# Substitutions in a minibinder against a PilT domain protein

The target was a PilT protein domain protein from Chloroflexota.

Target sequence (possibly one domain of the protein): MRVVLDVNVFVSALISSRGAPRLIVDAWRDEAYALLLSAAILEEMARVLAYPRLAALHGMTAAEVADWLALVREESRIVEPTEQIDISADETDNRYLECAVAGGADYLVTGDKQHLLPLGAFRGIRIVSPATFAALLQIGPA

Starting binder sequence: MIEALREFLRSVGDDPALKAEAKKLIALKLFDTLNEEVDGPSYKEIGEFYDFLYEEVDMDEVRRRVLSEDPEEVLREVVERFLEELRRRQ

The two are predicted to dock like this:
């Protein structure tokens, strides 16, 4: 099972000790699914984790963030999208869709209720909320 | 957990360094509560919540209420106030 995660899922998982984002990232660490990433998503994650307000919450130094990003890159399937997708007014959504298409994602996990979740699916990729995906992980293989 | 947080909060007294640490720990518990109430908050909403806590909320009062009331209910009330504020801006 191949999955793209919205950067917000990682941010929430690094700050929160509970909830769906933490469960989803922990399941990835336990090898429950393959995480798809692109350079664009990694760059956004690096930028967002450096925001002072978010750094105050996650408590990692710049060196610790760099180490964590290196781990994420090393443990993920890196894709290089070749198709430009422009269906959302939010450009970060388009970067997630590009990664998902290039990597053959089964799921794109996002809390974006305005642009991504209303699509429901995109080219066979299922777009689900963190709570929905966490529930799917709890059921396990049939 | 909440009980360990409450034990620490009782020990803070007037020490400025411990008061600063208490505010950080309360903020982290408030973020846990935000993440339970909102399915996938954006990093912009998380940043706005951070600003709300440090600009609009009396964190010393939150600390005192966590010690004397149901802590989960106190934390939920703060988050619900934030969410009401966001709706008013929309």
């Amino acid at each position: 099972m191949r999955v793209v995660l919205d950067v917000n899922v990682f941010v929430s998982a690094l700050i929160s000790s509970r909830g769906a984002p933490r469960l989803i990232v922990d399941a990835w660490r336990d090898e429950a699914y393959a995480l798809l990433l692109s350079a664009a998503i990694l760059e956004e994650m690096a930028r967002v984790l450096a925001y002072p307000r978010l750094a105050a919450l996650h408590g990692m130094t710049a060196a610790e963030v760099a180490d964590w990003l290196a781990l994420v890159r090393e443990e993920s399937r890196i894709v290089e999208p070749t198709e430009q997708i422009d269906i959302s007014a939010d450009e970060t959504d388009n970067r997630y869709l590009e990664c998902a298409v290039a990597g053959g994602a089964d799921y794109l996990v996002t809390g974006d209720k305005q642009h991504l979740l209303p699509l429901g699916a995109f080219r066979g990729i299922r777009i689900v909320s963190p709570a929905t995906f966490a529930a799917l992980l709890q059921i396990g293989p049939a | 957990m909440i009980e360990a947080l409450r034990e620490f909060l009782r020990s803070v007294g007037d020490d400025p360094a411990l008061k600063a640490e208490a505010k950080k720990l309360i903020a982290l518990k408030l973020f846990d509560t935000l993440n339970e109430e909102v399915d996938g908050p954006s990093y912009k909403e998380i940043g706005e919540f951070y600003d709300f806590l440090y600009e609009e909320v009396d964190m010393d009062e939150v600390r005192r209420r966590v010690l004397s009331e149901d802590p989960e209910e106190v934390l939920r009330e703060v988050v619900e106030r934030f969410l009401e504020e966001l709706r008013r801006r929309q």

All structures and changes in binding were predicted by computer, and none was measured experimentally.

## Round 1

Substituting binder aspartate 32 to histidine and glycine 47 to tyrosine gave much lower predicted affinity than the starting design, which remained the baseline. Asp32, in helix 2, had hydrogen-bonded to target Ser16 and Ser17, while Gly47, in helix 3, had grazed target Arg53 and Leu54. The variant could not be placed reliably on the target, so lost hydrogen bonds and added bulk were both possible causes.

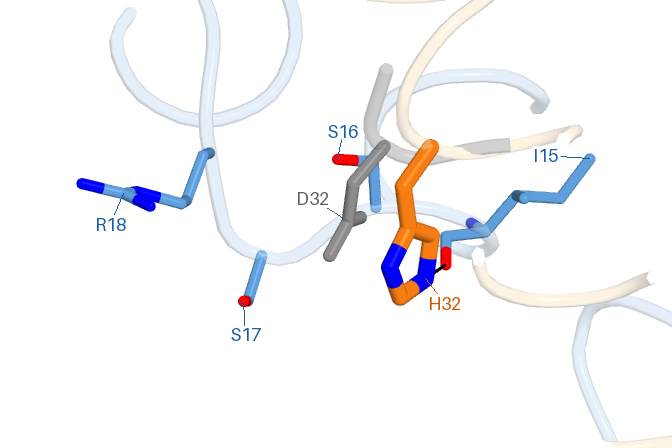
Aspartate 32 to histidine near target Ser16, Ser17 and Arg18, with the old side chain gray, the new one orange and target residues blue. The close-ups each come from a single predicted structure, whose polar contacts are dashed; the text counts only contacts that most of the models share.

## Round 2

On its own, glycine 47 to phenylalanine underperformed the baseline in silico and was dropped. The new ring rested against target Tyr51, Arg53 and Leu54, but binder Ile46 moved from target Leu54 to Ile15, and binder Tyr50 lost target Ala56. The rearrangement may have cost more than the ring supplied.

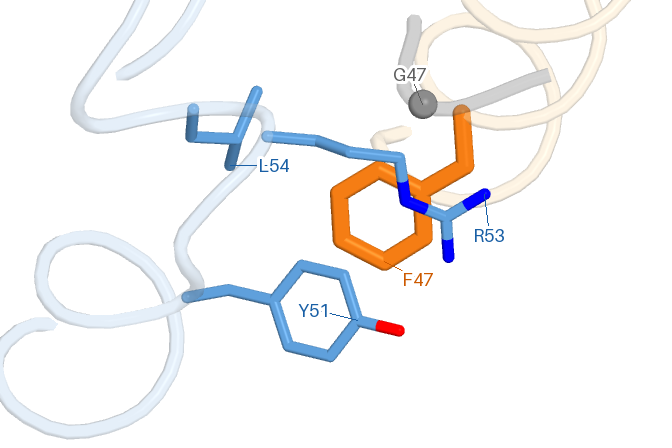
Glycine 47 to phenylalanine, with target Tyr51, Arg53 and Leu54.

## Round 3

Aspartate 39 to proline, paired with tyrosine 50 to alanine, was strongly disfavored by the calculation, and neither was kept. From the loop between helices 2 and 3, Asp39 had hydrogen-bonded to target Ser129 and the Ala131 backbone, and through its own backbone to target Lys113. Tyr50, in helix 3, had covered target Arg53, Ala56 and Leu57. No dependable complex emerged, and losing either the carboxylate or the ring could have been responsible.

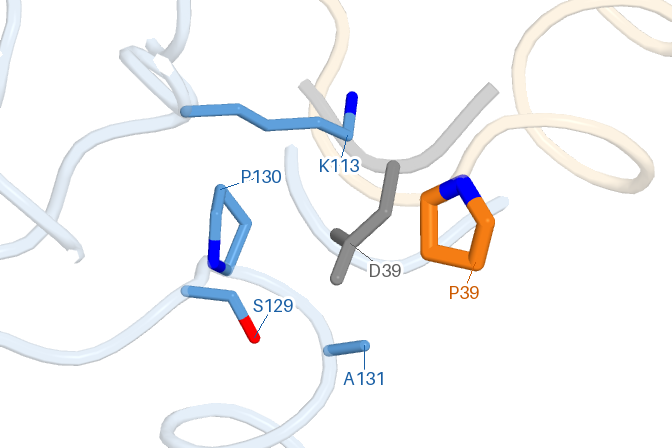
Aspartate 39 to proline, with target Lys113, Ser129 and Ala131.

## Round 4

Asparagine 35 to phenylalanine raised predicted affinity and gave a new baseline. In helix 2, Asn35 had lain against target Ser16 and Pro21, whereas the ring met target Ser12, Ile15 and Ser16. Covering the nonpolar Ile15 side chain probably outweighed the accompanying loss of hydrogen bonds from binder Asp32 to target Ser17.

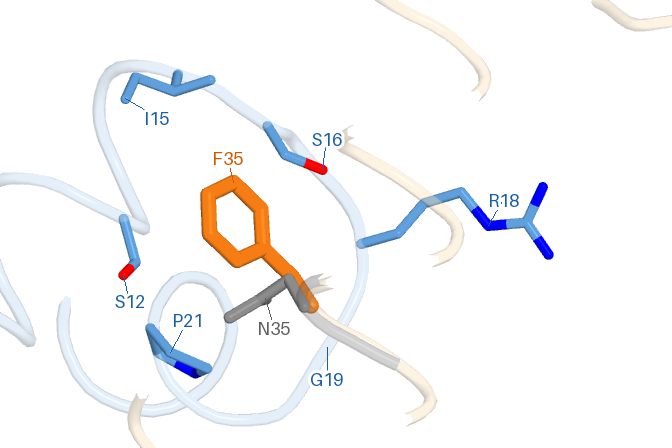
Asparagine 35 to phenylalanine, with target Ser12, Ile15, Ser16 and Pro21.

## Round 5

Together, phenylalanine 31 to valine and glycine 47 to aspartate were expected to hurt binding severely, so the baseline stood. Phe31, in helix 2, had bridged target Ile15 and Leu57, and Gly47 had only brushed target Arg53. Valine may have been too short to span that hydrophobic patch, but the variant's placement was uncertain and the aspartate's effect could not be separated.

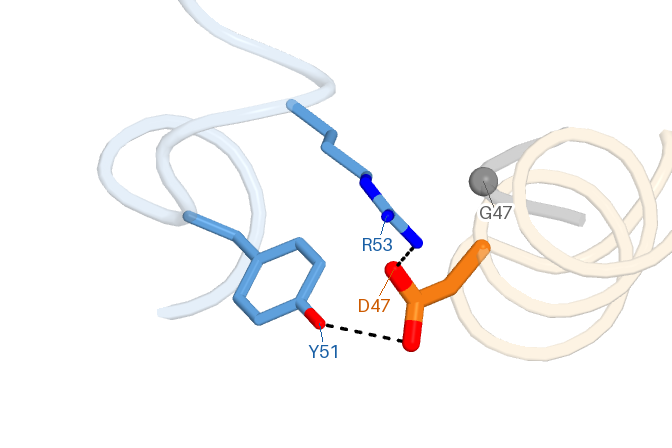
Glycine 47 to aspartate, with target Tyr51 and Arg53.

## Round 6

With aspartate 39 changed to methionine, predicted affinity was far lower, and the substitution was discarded. No trustworthy binding arrangement was found. Methionine lacks the carboxylate that had engaged target Ser129 and the Ala131 backbone, suggesting that these polar contacts anchored the binder's loop.

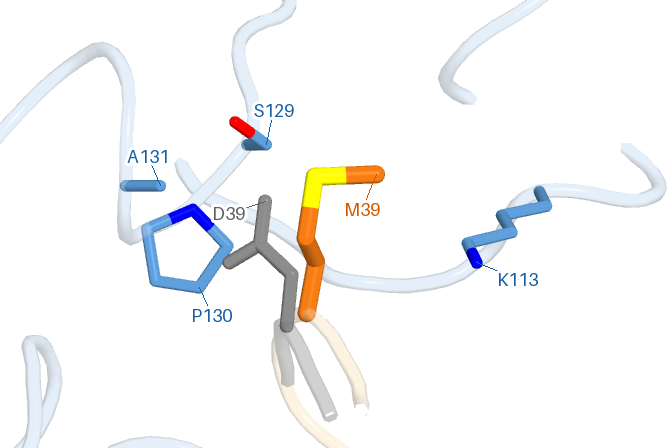
Aspartate 39 to methionine, with target Lys113, Ser129 and Ala131.

## Round 7

The combination of proline 41 to threonine and glycine 47 to tryptophan underperformed in silico and was not retained. At loop position 41, both residues merely skimmed target Asn8 and Ser12. Trp47 leaned on target Tyr51 and Arg53, adding contact that glycine had lacked. These contacts did not explain the decline.

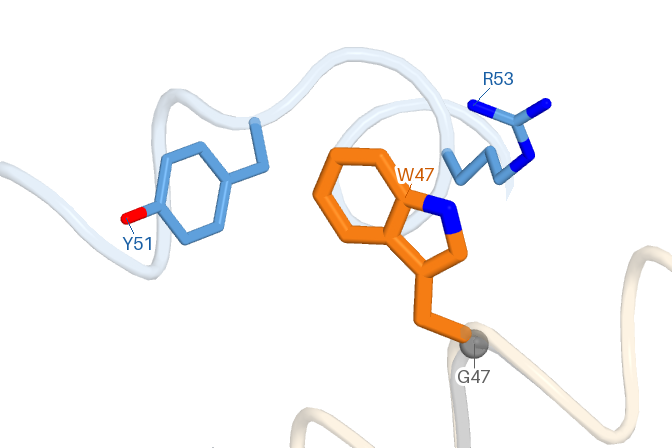
Glycine 47 to tryptophan, with target Tyr51 and Arg53.

## Round 8

Phenylalanine 31 to isoleucine with aspartate 39 to glutamine was heavily disfavored by the calculation, leaving the baseline unchanged. The new contacts could not be assigned with confidence. Isoleucine offered less surface for target Ile15 and Leu57, while glutamine was longer than the aspartate that had fitted beside target Ser129, and uncharged. Either difference could have mattered.

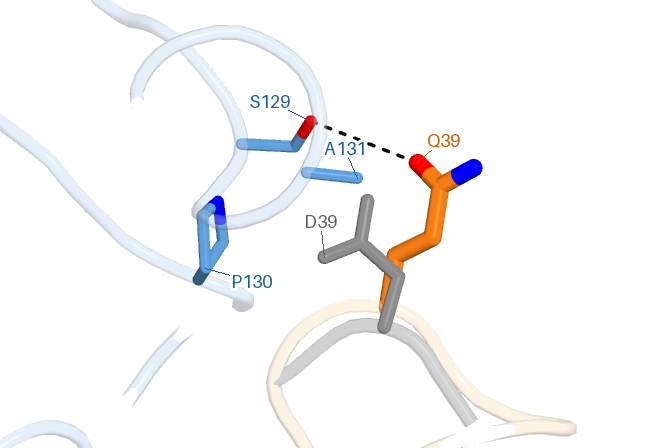
Aspartate 39 to glutamine, with target Ser129, Pro130 and Ala131.

## Round 9

Changing tyrosine 50 to methionine lowered predicted affinity, so tyrosine stayed. Met50 still reached target Arg53 and Leu57 but no longer Ala56, and a new backbone hydrogen bond from binder Gly47 to target Arg53 did not compensate. A broad, rigid ring seemed to cover this surface better than a flexible chain.

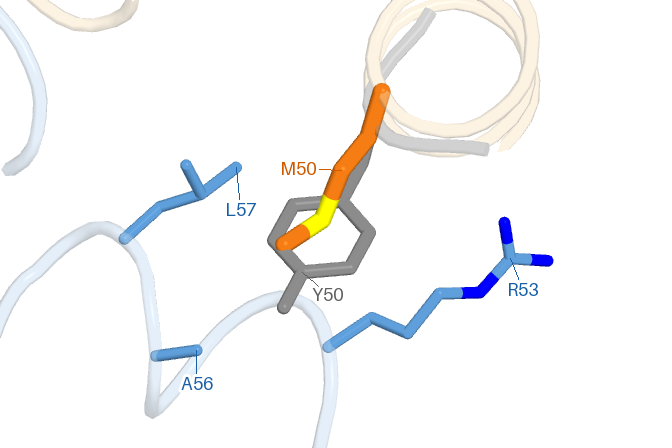
Tyrosine 50 to methionine, with target Arg53, Ala56 and Leu57.

## Round 10

Aspartate 39 to asparagine was expected to hurt binding greatly and was rejected. The amide preserved the hydrogen bonds to target Ser129 and Ala131, but the binder's backbone bond to target Lys113 disappeared. Because the two side chains are nearly the same shape, the result pointed to a role for the negative charge, perhaps in strengthening hydrogen bonds or attracting the lysine.

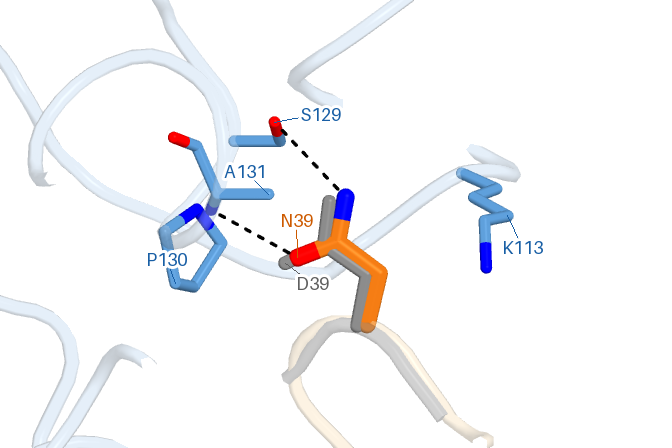
Aspartate 39 to asparagine, with target Lys113, Ser129 and Ala131.

## Round 11

Glutamate 56 to lysine left predicted affinity essentially unchanged and was not adopted. Neither side chain at this helix 3 position made lasting contact with the target, which probably explained why reversing the charge mattered so little.

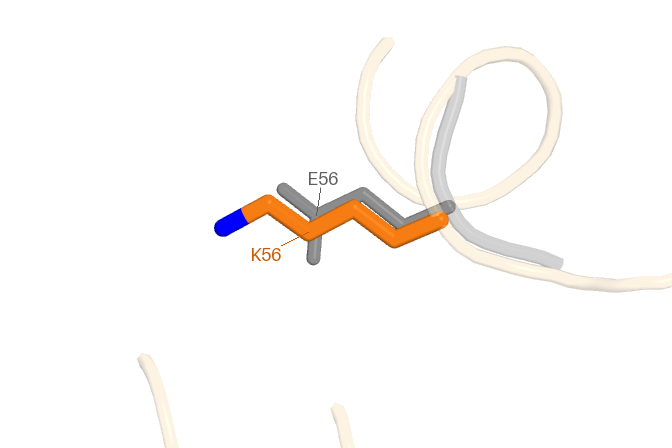
Glutamate 56 to lysine, with no target residue near enough to draw.

## Round 12

A variant carrying methionine 1 to tyrosine and aspartate 39 to glycine underperformed badly in silico and was set aside. It had no well-defined position on the target. Met1, at the binder's N terminus, had made no persistent contact, so removal of the side chain that bonded to target Ser129 and Ala131 was the likelier cause, although it was not tested alone.

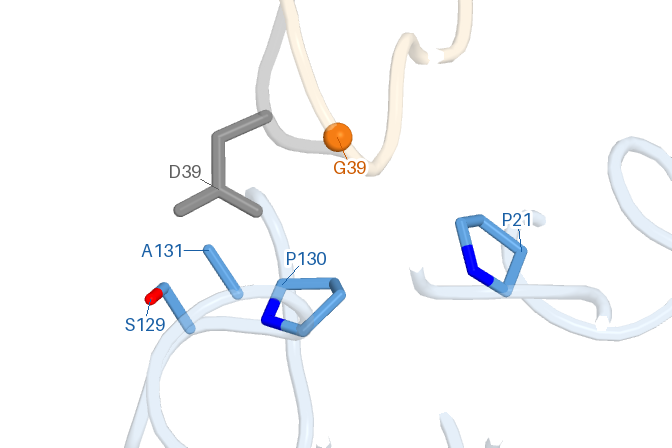
Aspartate 39 to glycine, with target Pro21, Ser129 and Ala131.

## Round 13

Leucine 34 to tyrosine with glycine 47 to phenylalanine was favored by the calculation, and both entered the baseline. Position 34, in helix 2, had no stable target contact before or after. Phe47 settled against target Tyr51, Arg53 and Leu54, while binder Ile46 and Asp51 lost their packing against target Leu54 and Arg53, respectively. The same phenylalanine had been disfavored in round 2, so the gain may have come from Tyr34 or depended on the altered surroundings, which now included binder Phe35.

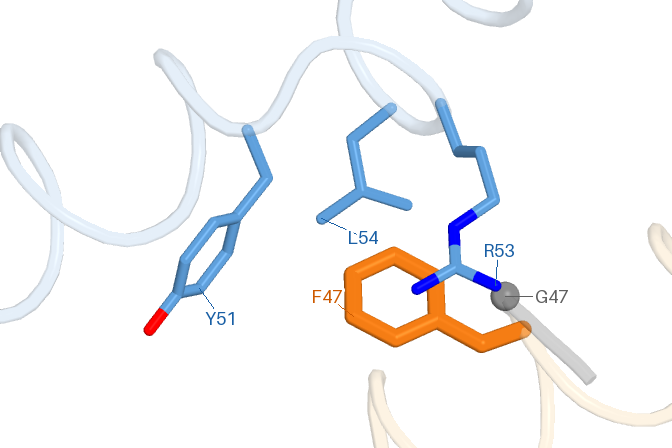
Glycine 47 to phenylalanine, with target Tyr51, Arg53 and Leu54.

## Round 14

Together, methionine 1 to aspartate and alanine 27 to valine were expected to help binding, and the pair was carried forward. Position 1 still made no regular target contact. In helix 2, Val27 just reached target Leu57, which alanine had not. This may have extended the hydrophobic interface, but so light a contact did not establish which substitution was responsible.

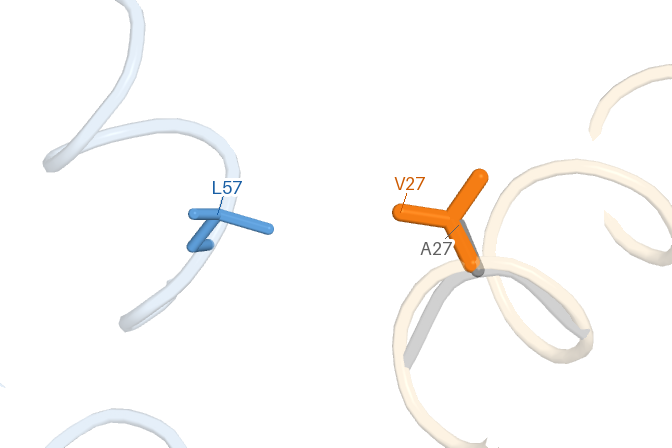
Alanine 27 to valine, with target Leu57.

## Round 15

After aspartate 32 to glutamine and aspartate 39 to tyrosine, predicted affinity fell sharply, and the baseline was kept. Asp32 had hydrogen-bonded to target Ser16 and lain against Arg18, while Asp39 had linked target Lys113, Ser129 and Ala131. No reliable complex was obtained. Each substitution removed a negative charge near a basic target residue, plausibly contributing to the loss.

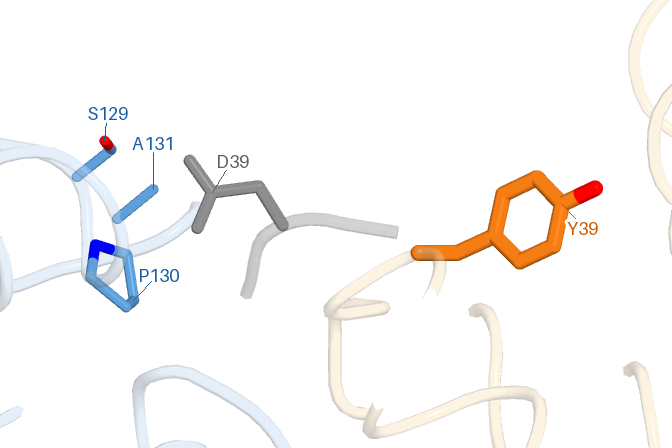
Aspartate 39 to tyrosine, overlaid on the earlier design's pose, with target Ser129, Pro130 and Ala131.

## Round 16

Tyrosine 43 to phenylalanine, in helix 3, was strongly disfavored by the calculation and was dropped. In the baseline, Tyr43 hydrogen-bonded to target Arg47 and nestled among target Val48, Tyr51 and Leu54, with a backbone bond to target Asn8. Phe43 lost both bonds and the Tyr51 contact, instead touching target Val7, Asn8, Val11, Val48 and Leu54. Binder Ile46 also lost target Ile15, and new hydrogen bonds from binder Asp32 and Pro41 to target Ser17 and Asn8, respectively, did not compensate. The hydroxyl probably helped to position the ring.

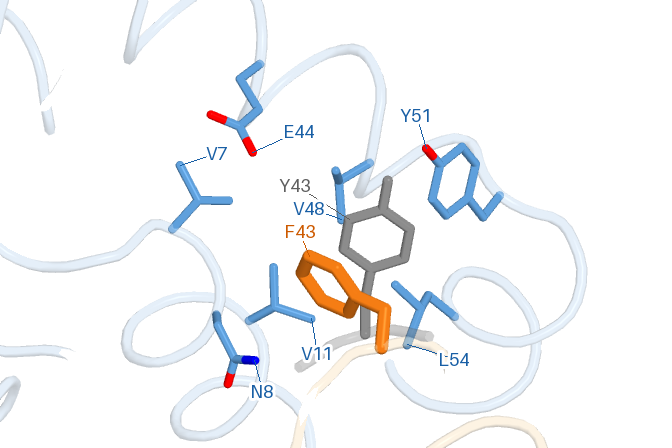
Tyrosine 43 to phenylalanine, with target Val7, Asn8, Val11, Val48, Tyr51 and Leu54.

## Round 17

Aspartate 39 to tryptophan plus tyrosine 43 to asparagine underperformed by a wide margin in silico, and neither was retained. Trp39 traded the loop's hydrogen bonds for nonpolar contact with target Ala20, Pro130, Ala131 and Pro141. The smaller Asn43 scarcely reached target Asn8, Val48, Tyr51 and Leu54. The added hydrophobic surface apparently could not offset what was lost at the two sites.

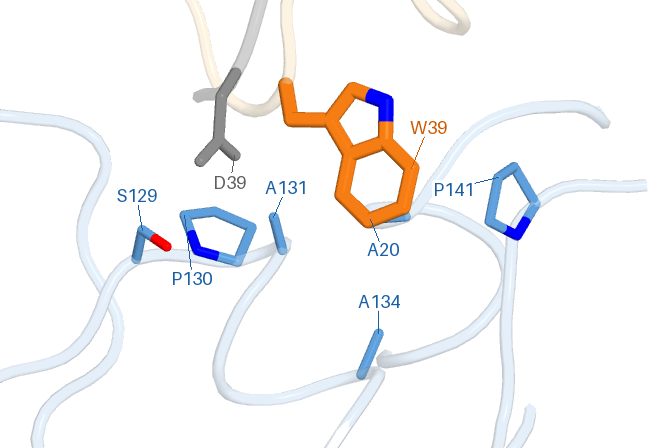
Aspartate 39 to tryptophan, with target Ala20, Pro130, Ala131 and Pro141.

## Round 18

Glutamate 21 to arginine with phenylalanine 47 to serine roughly matched the baseline in silico and did not replace it. Position 21, in helix 2, made no sustained target contact with either residue. Ser47 lost target Tyr51 and only grazed Arg53 and Leu54, but binder Ile46 regained target Leu54 and binder Tyr50 regained target Ala56. These neighbors may have made up for the missing ring.

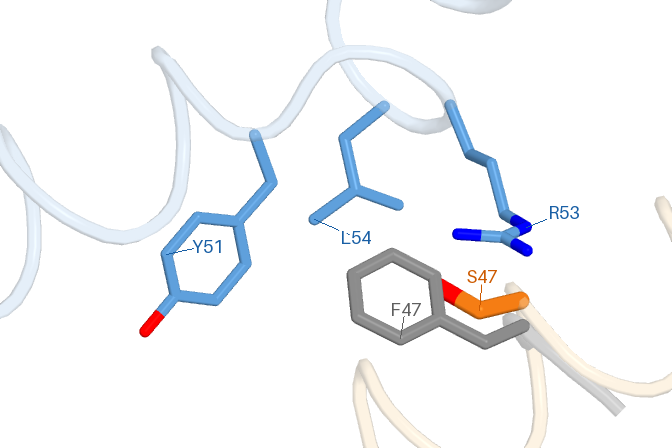
Phenylalanine 47 to serine, with target Tyr51, Arg53 and Leu54.

## Final design and target preferences

The best design was the round 14 baseline, with a confidently modelled interface and far higher predicted affinity than the start. It carried methionine 1 to aspartate, alanine 27 to valine, leucine 34 to tyrosine, asparagine 35 to phenylalanine and glycine 47 to phenylalanine.

Final binder sequence: DIEALREFLRSVGDDPALKAEAKKLIVLKLFDTYFEEVDGPSYKEIFEFYDFLYEEVDMDEVRRRVLSEDPEEVLREVVERFLEELRRRQ

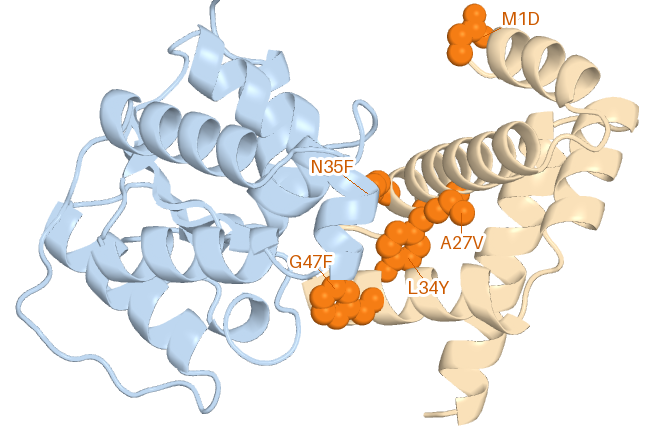
The final complex, with the target pale blue, the binder pale orange and side chains that differ from the start as orange spheres.

The predictions favored a binder with two precise anchors: a short, negatively charged aspartate at position 39, beside target Lys113, Ser129 and Ala131, and a tyrosine at position 43, offering a ring to target Val48, Tyr51 and Leu54 and a hydroxyl to Arg47. They also favored aromatic side chains at position 35, over target Ile15, and position 50, over target Arg53 and Leu57. Binder Phe31 and Asp32 appeared worth keeping, although they were changed only alongside other residues.

Extra bulk at binder position 47 brought no consistent predicted benefit, and a charge reversal away from the interface made little difference. The changes the calculations most clearly argued against were replacements of either anchor, even by residues as similar as asparagine for Asp39 or phenylalanine for Tyr43.